# Designing a minibinder for an Aureimonas family 2 glycosyl transferase

Target sequence: MARSFRYPVRDPADWAAMGRLSPLRRLALALRERRYRRRARPADGIVLTPARPERPLAADDLALVCTVRNSASYLPAFLAHYRRLGVTRFVFVDDRSDDGTAELLAGQPDVDLFTSNVTYGASAYGRVWRDALFSRYGRGRWYLNVDADEFLLFPGCETRSLRDFIADLERAGLKRGLAPMLDLYPDGPLGEAVYDPARHRHPLEVSPLIDGEGYEIAPEKFTLAVRGGPRTRLFGNRIRLTKFPVIFVDEATQENGSSIHGPLPIARNFSAVHAVLLHFKFSSVSVEEFARLAEEGEHFGGGVFYAEIAASGAFNPDLSLTYPGSLRVGSSEDLVARGFMQDLRP

Starting binder, 89 residues: MDDFDDVPNPLIREALRTFQRYYRALEEYDAKHPGSENPRYHAIVADMKAQARRYQREFETSGTVTDEQRKEALAFLKFVLSDSDDFYF

Predicted complex (target, then binder):
Amino acid sequence: MARSFRYPVRDPADWAAMGRLSPLRRLALALRERRYRRRARPADGIVLTPARPERPLAADDLALVCTVRNSASYLPAFLAHYRRLGVTRFVFVDDRSDDGTAELLAGQPDVDLFTSNVTYGASAYGRVWRDALFSRYGRGRWYLNVDADEFLLFPGCETRSLRDFIADLERAGLKRGLAPMLDLYPDGPLGEAVYDPARHRHPLEVSPLIDGEGYEIAPEKFTLAVRGGPRTRLFGNRIRLTKFPVIFVDEATQENGSSIHGPLPIARNFSAVHAVLLHFKFSSVSVEEFARLAEEGEHFGGGVFYAEIAASGAFNPDLSLTYPGSLRVGSSEDLVARGFMQDLRP
Amino acid sequence: MDDFDDVPNPLIREALRTFQRYYRALEEYDAKHPGSENPRYHAIVADMKAQARRYQREFETSGTVTDEQRKEALAFLKFVLSDSDDFYF
């Protein structure tokens, strides 16, 4: 049985311990991933169509890939956030948005917009699409891979760029930046927390709180699994929070056939927590949104995680997720000091 | 590629070298025969499993491994013998 660790981390020695792979474990992971590569979903016939002629990446470009559906409200803050961090090219796959998302994106000079002949679920939850985009834009380089409601923070990001953070990862010998989704929620009832991009510059103005404690990290089949947060605390939801929003993509890199949020090679997923994703999942629209996502069935497991929460009688507009362990999100330095991220700066 | 010279225990080092050879043979097979499982594939897998059963007996009786090393090695060999993704490791 693999050891588990408290998160946020209190003992700095835990950062080195949680990702340790013996030679036997490393070989077992290699044998396991061979089976997954053989079982990859066929990609034949899945087509990505660009809205305008695609442009190759320059050597100094930093590209972000994002699958998007009905994200018009978050996109202004999302684009501003990642432009400030140094993203120079945004590559979106629009999965049949009808809220103005595609129109907003088409107006952006640094955006390449794609559609597909299949839906998100049929693309293996975007994994077939992302593998295709990596091949189109080039391997042997770093990418960002985030959802439109996920805002990356890393140590010193208020004054440092993604290129600085990537340099820290490279100096540490890493090919991935592991970051858990930290669910943001309002300080008060959900129904009162209205995010409006005409009034607000950032979703933190409406949903500023995270769970400041109560998470656990344990090595699992595909990755270090971070578990906890308000969905677990309030609803018993067993969602794995771990993602790899900063990823070196080479010829060995493959998402199709892997576990969701556990790309191949699997051994690269065993390190420590180096960043966090602020995940804006809870606001005035969440009750209707979770019900809709469950009904659509396009997300992992046919939307089972959303269905579990939507079926709860406690999940309604009067719900407040606040508890004594709630933490107002501050600076990246505060998150480092609290043990949410290992600091790799020299 | 990896010769495991830095692995101190000789039984663990020998096992690592053995199963790395099978991994490489399967990798070469997959490159030539994507998605195919012909008699050569089954022969490689059968030989690998035979070696896993041999090493199970060796690790069960070895006086030169710690309890922790034995536990890990036996878990690895159980994984090699399993066709299921549900195996523990």

All structures and binding outcomes here are computed predictions, not measurements.

## Variant 1

Problem: The starting binder is the first reference. What follows from changing D to N at position 30, S to E at 36 and D to L at 85?

Solution: Predicted affinity is about the same, so the reference stays. The binder shifts, and positions 30 and 85 lose their salt bridges to target R34, R38 and R39. E36 makes no lasting contact. Compensation may come from L85 meeting target L31 and binder E27 pairing with target R34.

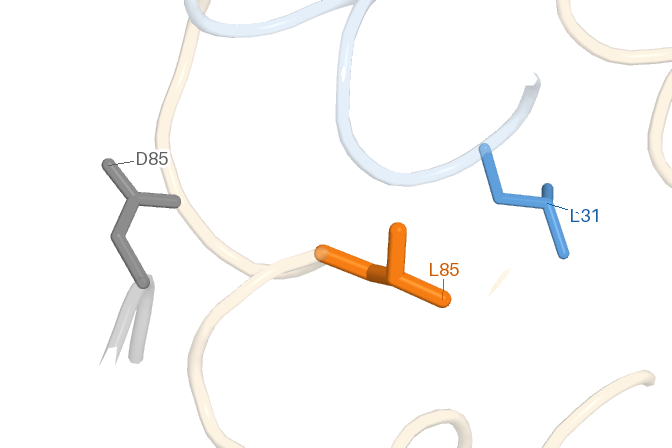
D to L at 85 near target L31, with the old binder overlaid on the new pose (old side chain gray, new orange, target residues blue). These views use one predicted model apiece and draw its polar contacts as dashes; the text goes by what most predictions agree on, which may be fewer bonds.

## Variant 2

Problem: How does the binder fare with Y to K at position 29, E to K at 72 and F to M at 76?

Solution: Predicted affinity is far lower, and the edits are dropped. No reliable binding arrangement emerges. In the reference's third helix, E72 hydrogen-bonds to target S22 and F76 covers target L24, L27, A28 and L31, while Y29 lies outside the interface. Disturbing that patch, or adding positive charge against an arginine-rich surface, could be responsible.

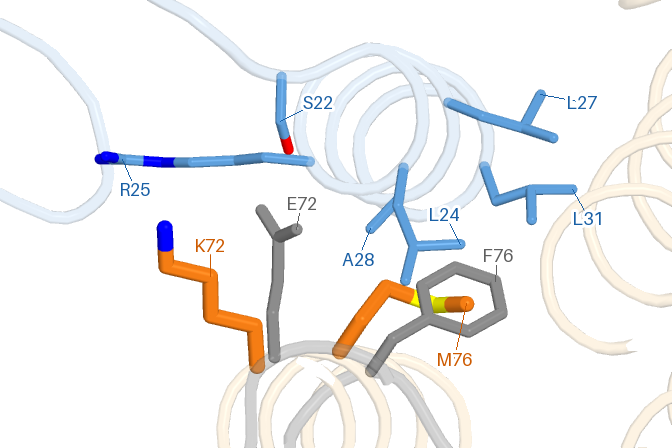
F to M at 76 and E to K at 72, with target S22, L24, R25, L27, A28 and L31.

## Variant 3

Problem: What does P to A at position 39, in the second helix, do?

Solution: It leaves predicted affinity essentially unchanged and is not kept. Neither residue engages the target, although binder E37 and Y41 lose some contact with target R38.

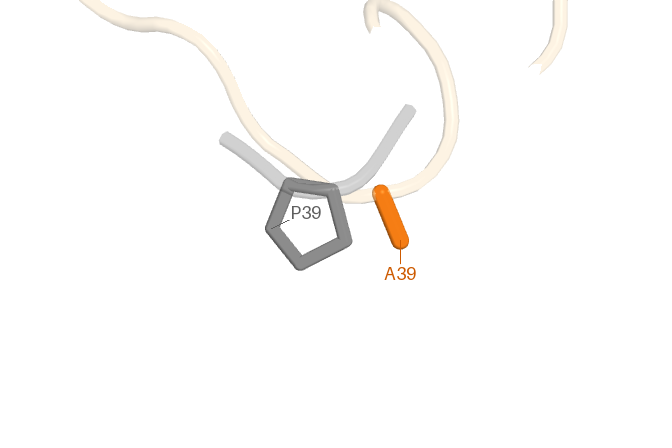
P to A at 39, with no target residue close enough to draw.

## Variant 4

Problem: Does D to E at position 2 matter?

Solution: Predicted affinity holds level, and the reference stands. The edit lengthens an acidic side chain in the opening loop, which has no regular target partner in either form.

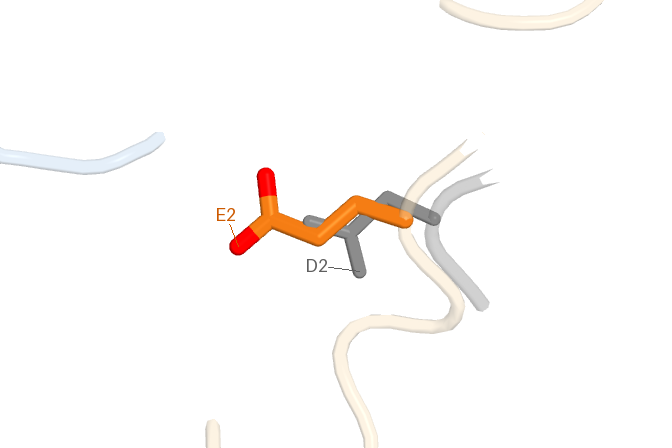
D to E at 2, with no target residue nearby.

## Variant 5

Problem: What about P to E at position 10, in the first helix?

Solution: The reference remains, as predicted affinity hardly moves. Like the proline, the glutamate forms no persistent target contact, so its charge goes unpaired across the interface.

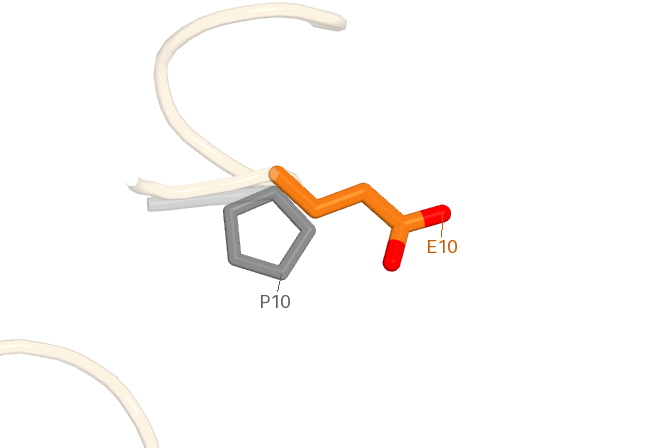
P to E at 10, with no target residue in range.

## Variant 6

Problem: What results from F to A at position 19, E to R at 27 and A to D at 73?

Solution: A much lower predicted affinity rules this variant out. The complex cannot be modelled with confidence. The original residues only graze target L27, R34 and L24, respectively. Plausibly, arginine repels R34, aspartate is ill-suited beside a leucine, or alanine leaves a cavity, but these effects cannot be separated.

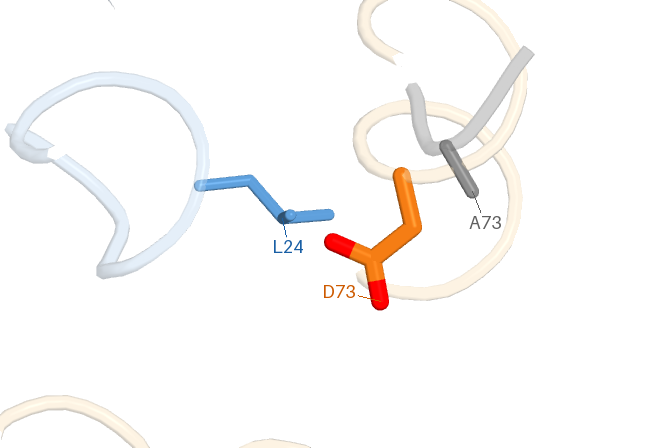
A to D at 73 near target L24, with the variant overlaid on the earlier pose.

## Variant 7

Problem: What happens with F to I at position 19, E to L at 27 and Y to E at 88?

Solution: Predicted affinity is higher, and this variant becomes the reference. Glancing contacts give way to firmer ones. Binder I19 rests against target L27, joined by binder L16 and Q20, while binder L27 lies along target R34. In the tail, E88 contacts target K221 and hydrogen-bonds to its backbone. Some packing is lost elsewhere, including binder F76 against target L31. Better nonpolar fit along the first helix may help, but no single edit can take the credit.

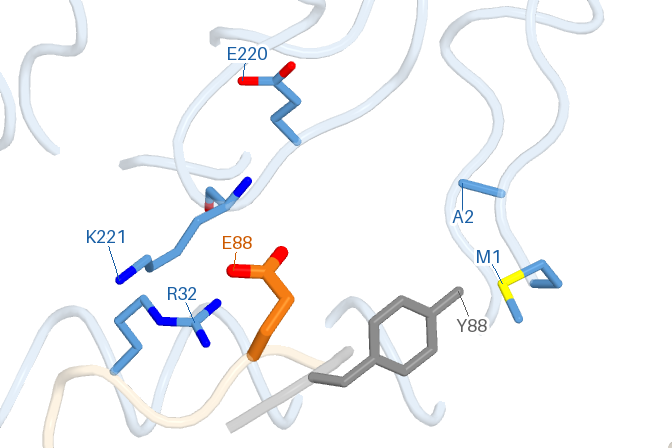
Y to E at 88, with target M1, A2, R32, E220 and K221.

## Variant 8

Problem: What is the effect of I to D at position 12, L to Y at 27 and E to D at 72?

Solution: Predicted affinity is far lower, so the edits are discarded. No dependable placement is found. In the reference, I12 and E72 both touch target L24, and binder L27 touches target R34. Aspartate at 12 would bring charge to a nonpolar contact, the shorter acid at 72 might miss target S22, and tyrosine might crowd R34. Any of these could contribute.

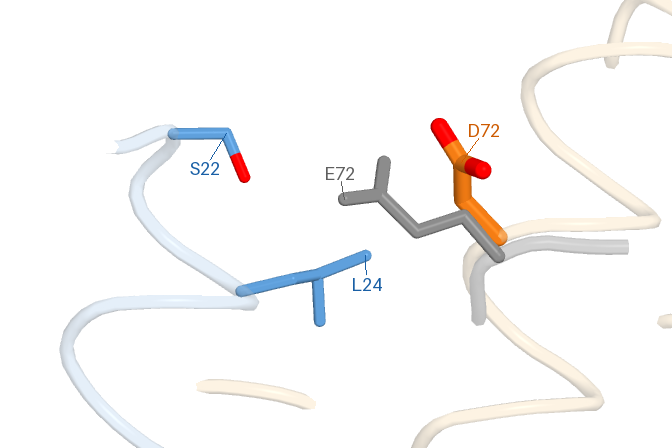
E to D at 72, with target S22 and L24.

## Variant 9

Problem: How do L to H at position 26, D to E at 30 and F to Y at 89 work out together?

Solution: They give a much lower predicted affinity and are not retained. H26 loses the leucine's contact with target R34. Y89 still touches target R25 but leaves L24 and A28, while E30 preserves the salt bridges to target R34 and R38. Lost nonpolar packing is a likely cause, though no edit is isolated.

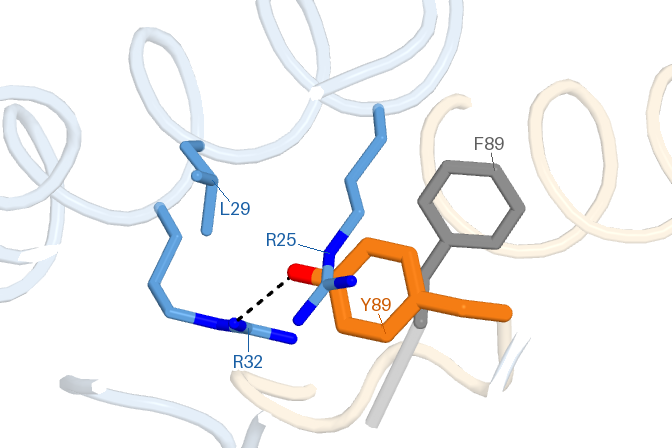
F to Y at 89 with target R25, L29 and R32, the old binder overlaid on the new pose.

## Variant 10

Problem: What comes of A to Q at position 25, in the first helix?

Solution: Predicted affinity is similar, and the edit is set aside. Neither side chain holds on to the target. Binder F79 gains a contact with target R35, without evident benefit.

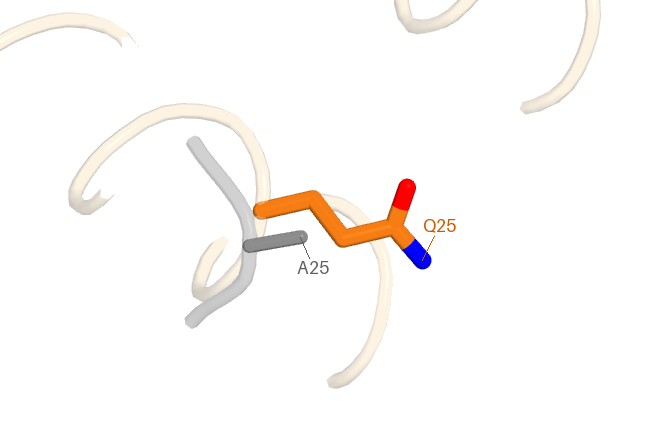
A to Q at 25, with no target residue close by.

## Variant 11

Problem: How does the binder respond to F to V at position 87, in the tail?

Solution: Predicted affinity is higher, making this the new reference. Both residues hydrogen-bond to target R32 through the backbone, so the position's own contacts do not explain the gain. Nearby, binder D85 trades its salt bridge to target R35 for hydrogen bonds to R32 and Y36, and binder F79 reaches target R35. The smaller side chain may let the tail settle more closely.

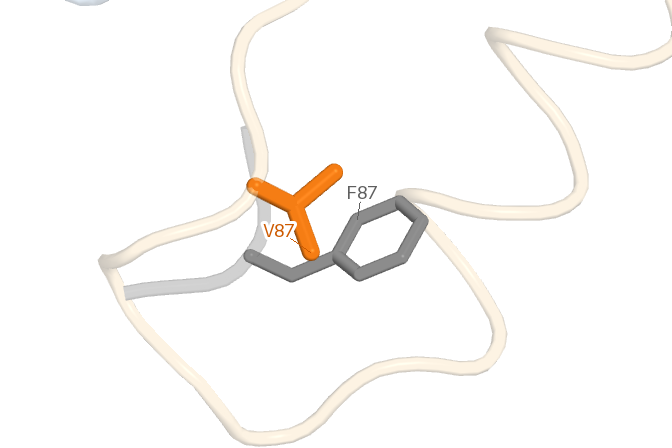
F to V at 87, with no target residue near enough to show.

## Variant 12

Problem: What does F to M at position 79, in the third helix, change?

Solution: The variant has lower predicted affinity and is dropped. Methionine keeps the contacts with target A28, L31 and R32 but loses R35. Binder D85 regains its salt bridge to target R35 while giving up hydrogen bonds to R32, Y36 and K221. The broad, rigid ring probably fills this site better and helps position the tail.

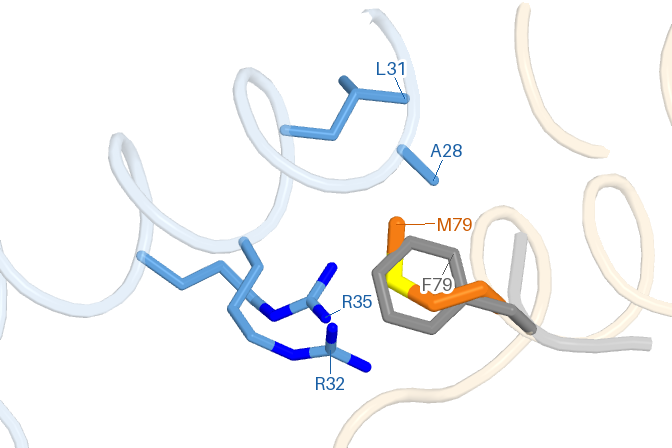
F to M at 79, with target A28, L31, R32 and R35.

## Variant 13

Problem: Does E to A at position 68, in the third helix, make a difference?

Solution: Predicted affinity is much as before, and the reference is unchanged. Neither residue has a consistent target partner, so removing the charge breaks no interface contact.

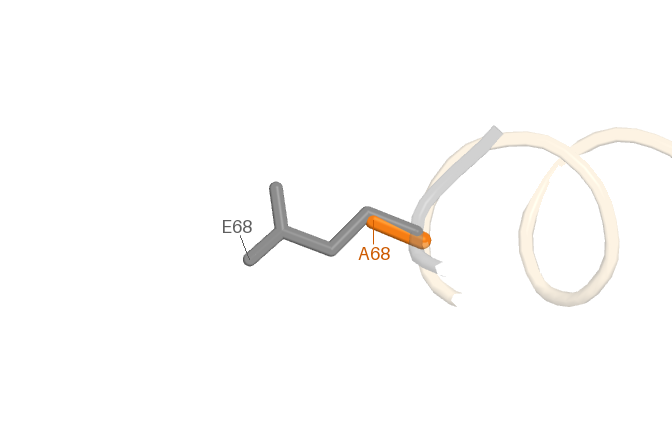
E to A at 68, with no target residue within drawing distance.

## Variant 14

Problem: What follows from S to D at position 36, in the loop after the first helix?

Solution: With no real change in predicted affinity, the edit is not adopted. A backbone hydrogen bond to target R38 fades to a light touch, and the aspartate forms no salt bridge despite the nearby positive charge.

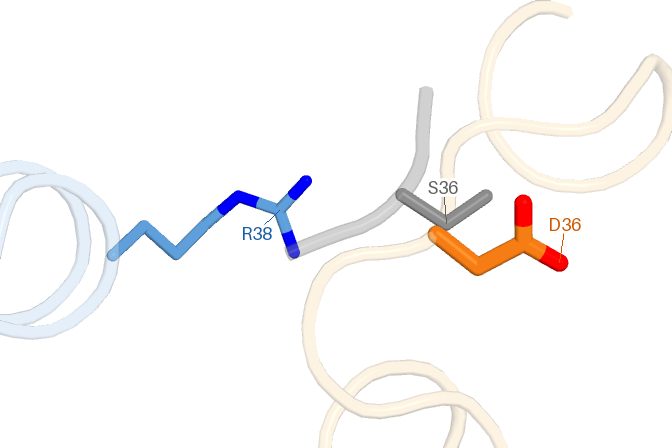
S to D at 36, with target R38.

## Variant 15

Problem: How does F to L at position 89, the binder's C-terminus, turn out?

Solution: Predicted affinity is lower, so phenylalanine stays. Its ring spans target L24, R25 and A28, whereas leucine reaches only A28. Binder D85 also loses salt bridges to target R32 and K221, suggesting that the ring anchors the tail.

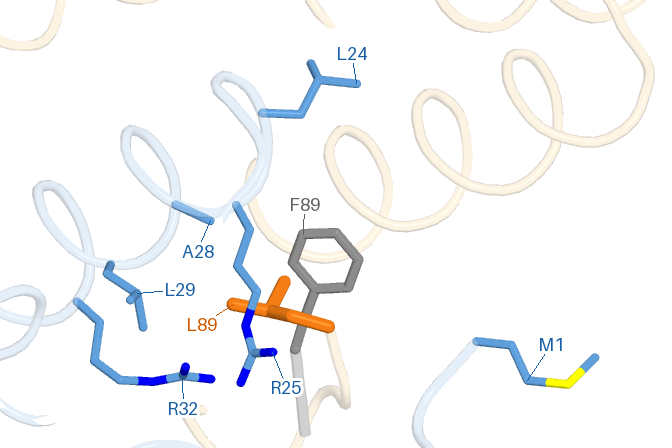
F to L at 89, with target M1, L24, R25, A28, L29 and R32.

## What the predictions favor

Variant 11 is the best design, with far higher predicted affinity than the start. It carries F to I at 19, E to L at 27, F to V at 87 and Y to E at 88.

Final sequence: MDDFDDVPNPLIREALRTIQRYYRALLEYDAKHPGSENPRYHAIVADMKAQARRYQREFETSGTVTDEQRKEALAFLKFVLSDSDDVEF

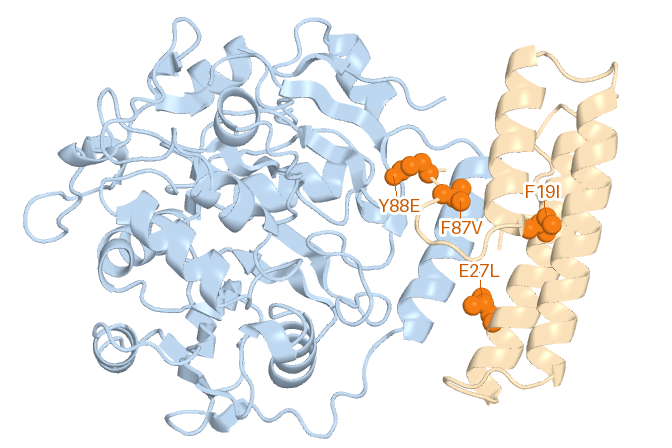
The final complex, with the target pale blue, the binder pale orange and side chains that differ from the start as orange spheres.

The predictions favor nonpolar cover for the target's helical P23, L24, L27, A28 and L31, supplied by binder I12, L16, I19, Y23, F76, F79 and F89. Single edits support phenylalanine at 79 and 89, and valine over phenylalanine at 87. Binder L26 and L27 lie against target R34, probably using its long aliphatic stem.

Acidic residues line the edges: binder D30 and E37 face target R38, D85 meets R32, R39 and K221, E88 meets K221, and E72 meets S22. Individual salt bridges appear replaceable, and edits away from the interface gain little. The predictions argue against replacing the rings at 79 and 89 with methionine and leucine, respectively. Combined edits also suggest, less certainly, avoiding new charges in the nonpolar patch and positive residues facing the target's arginines.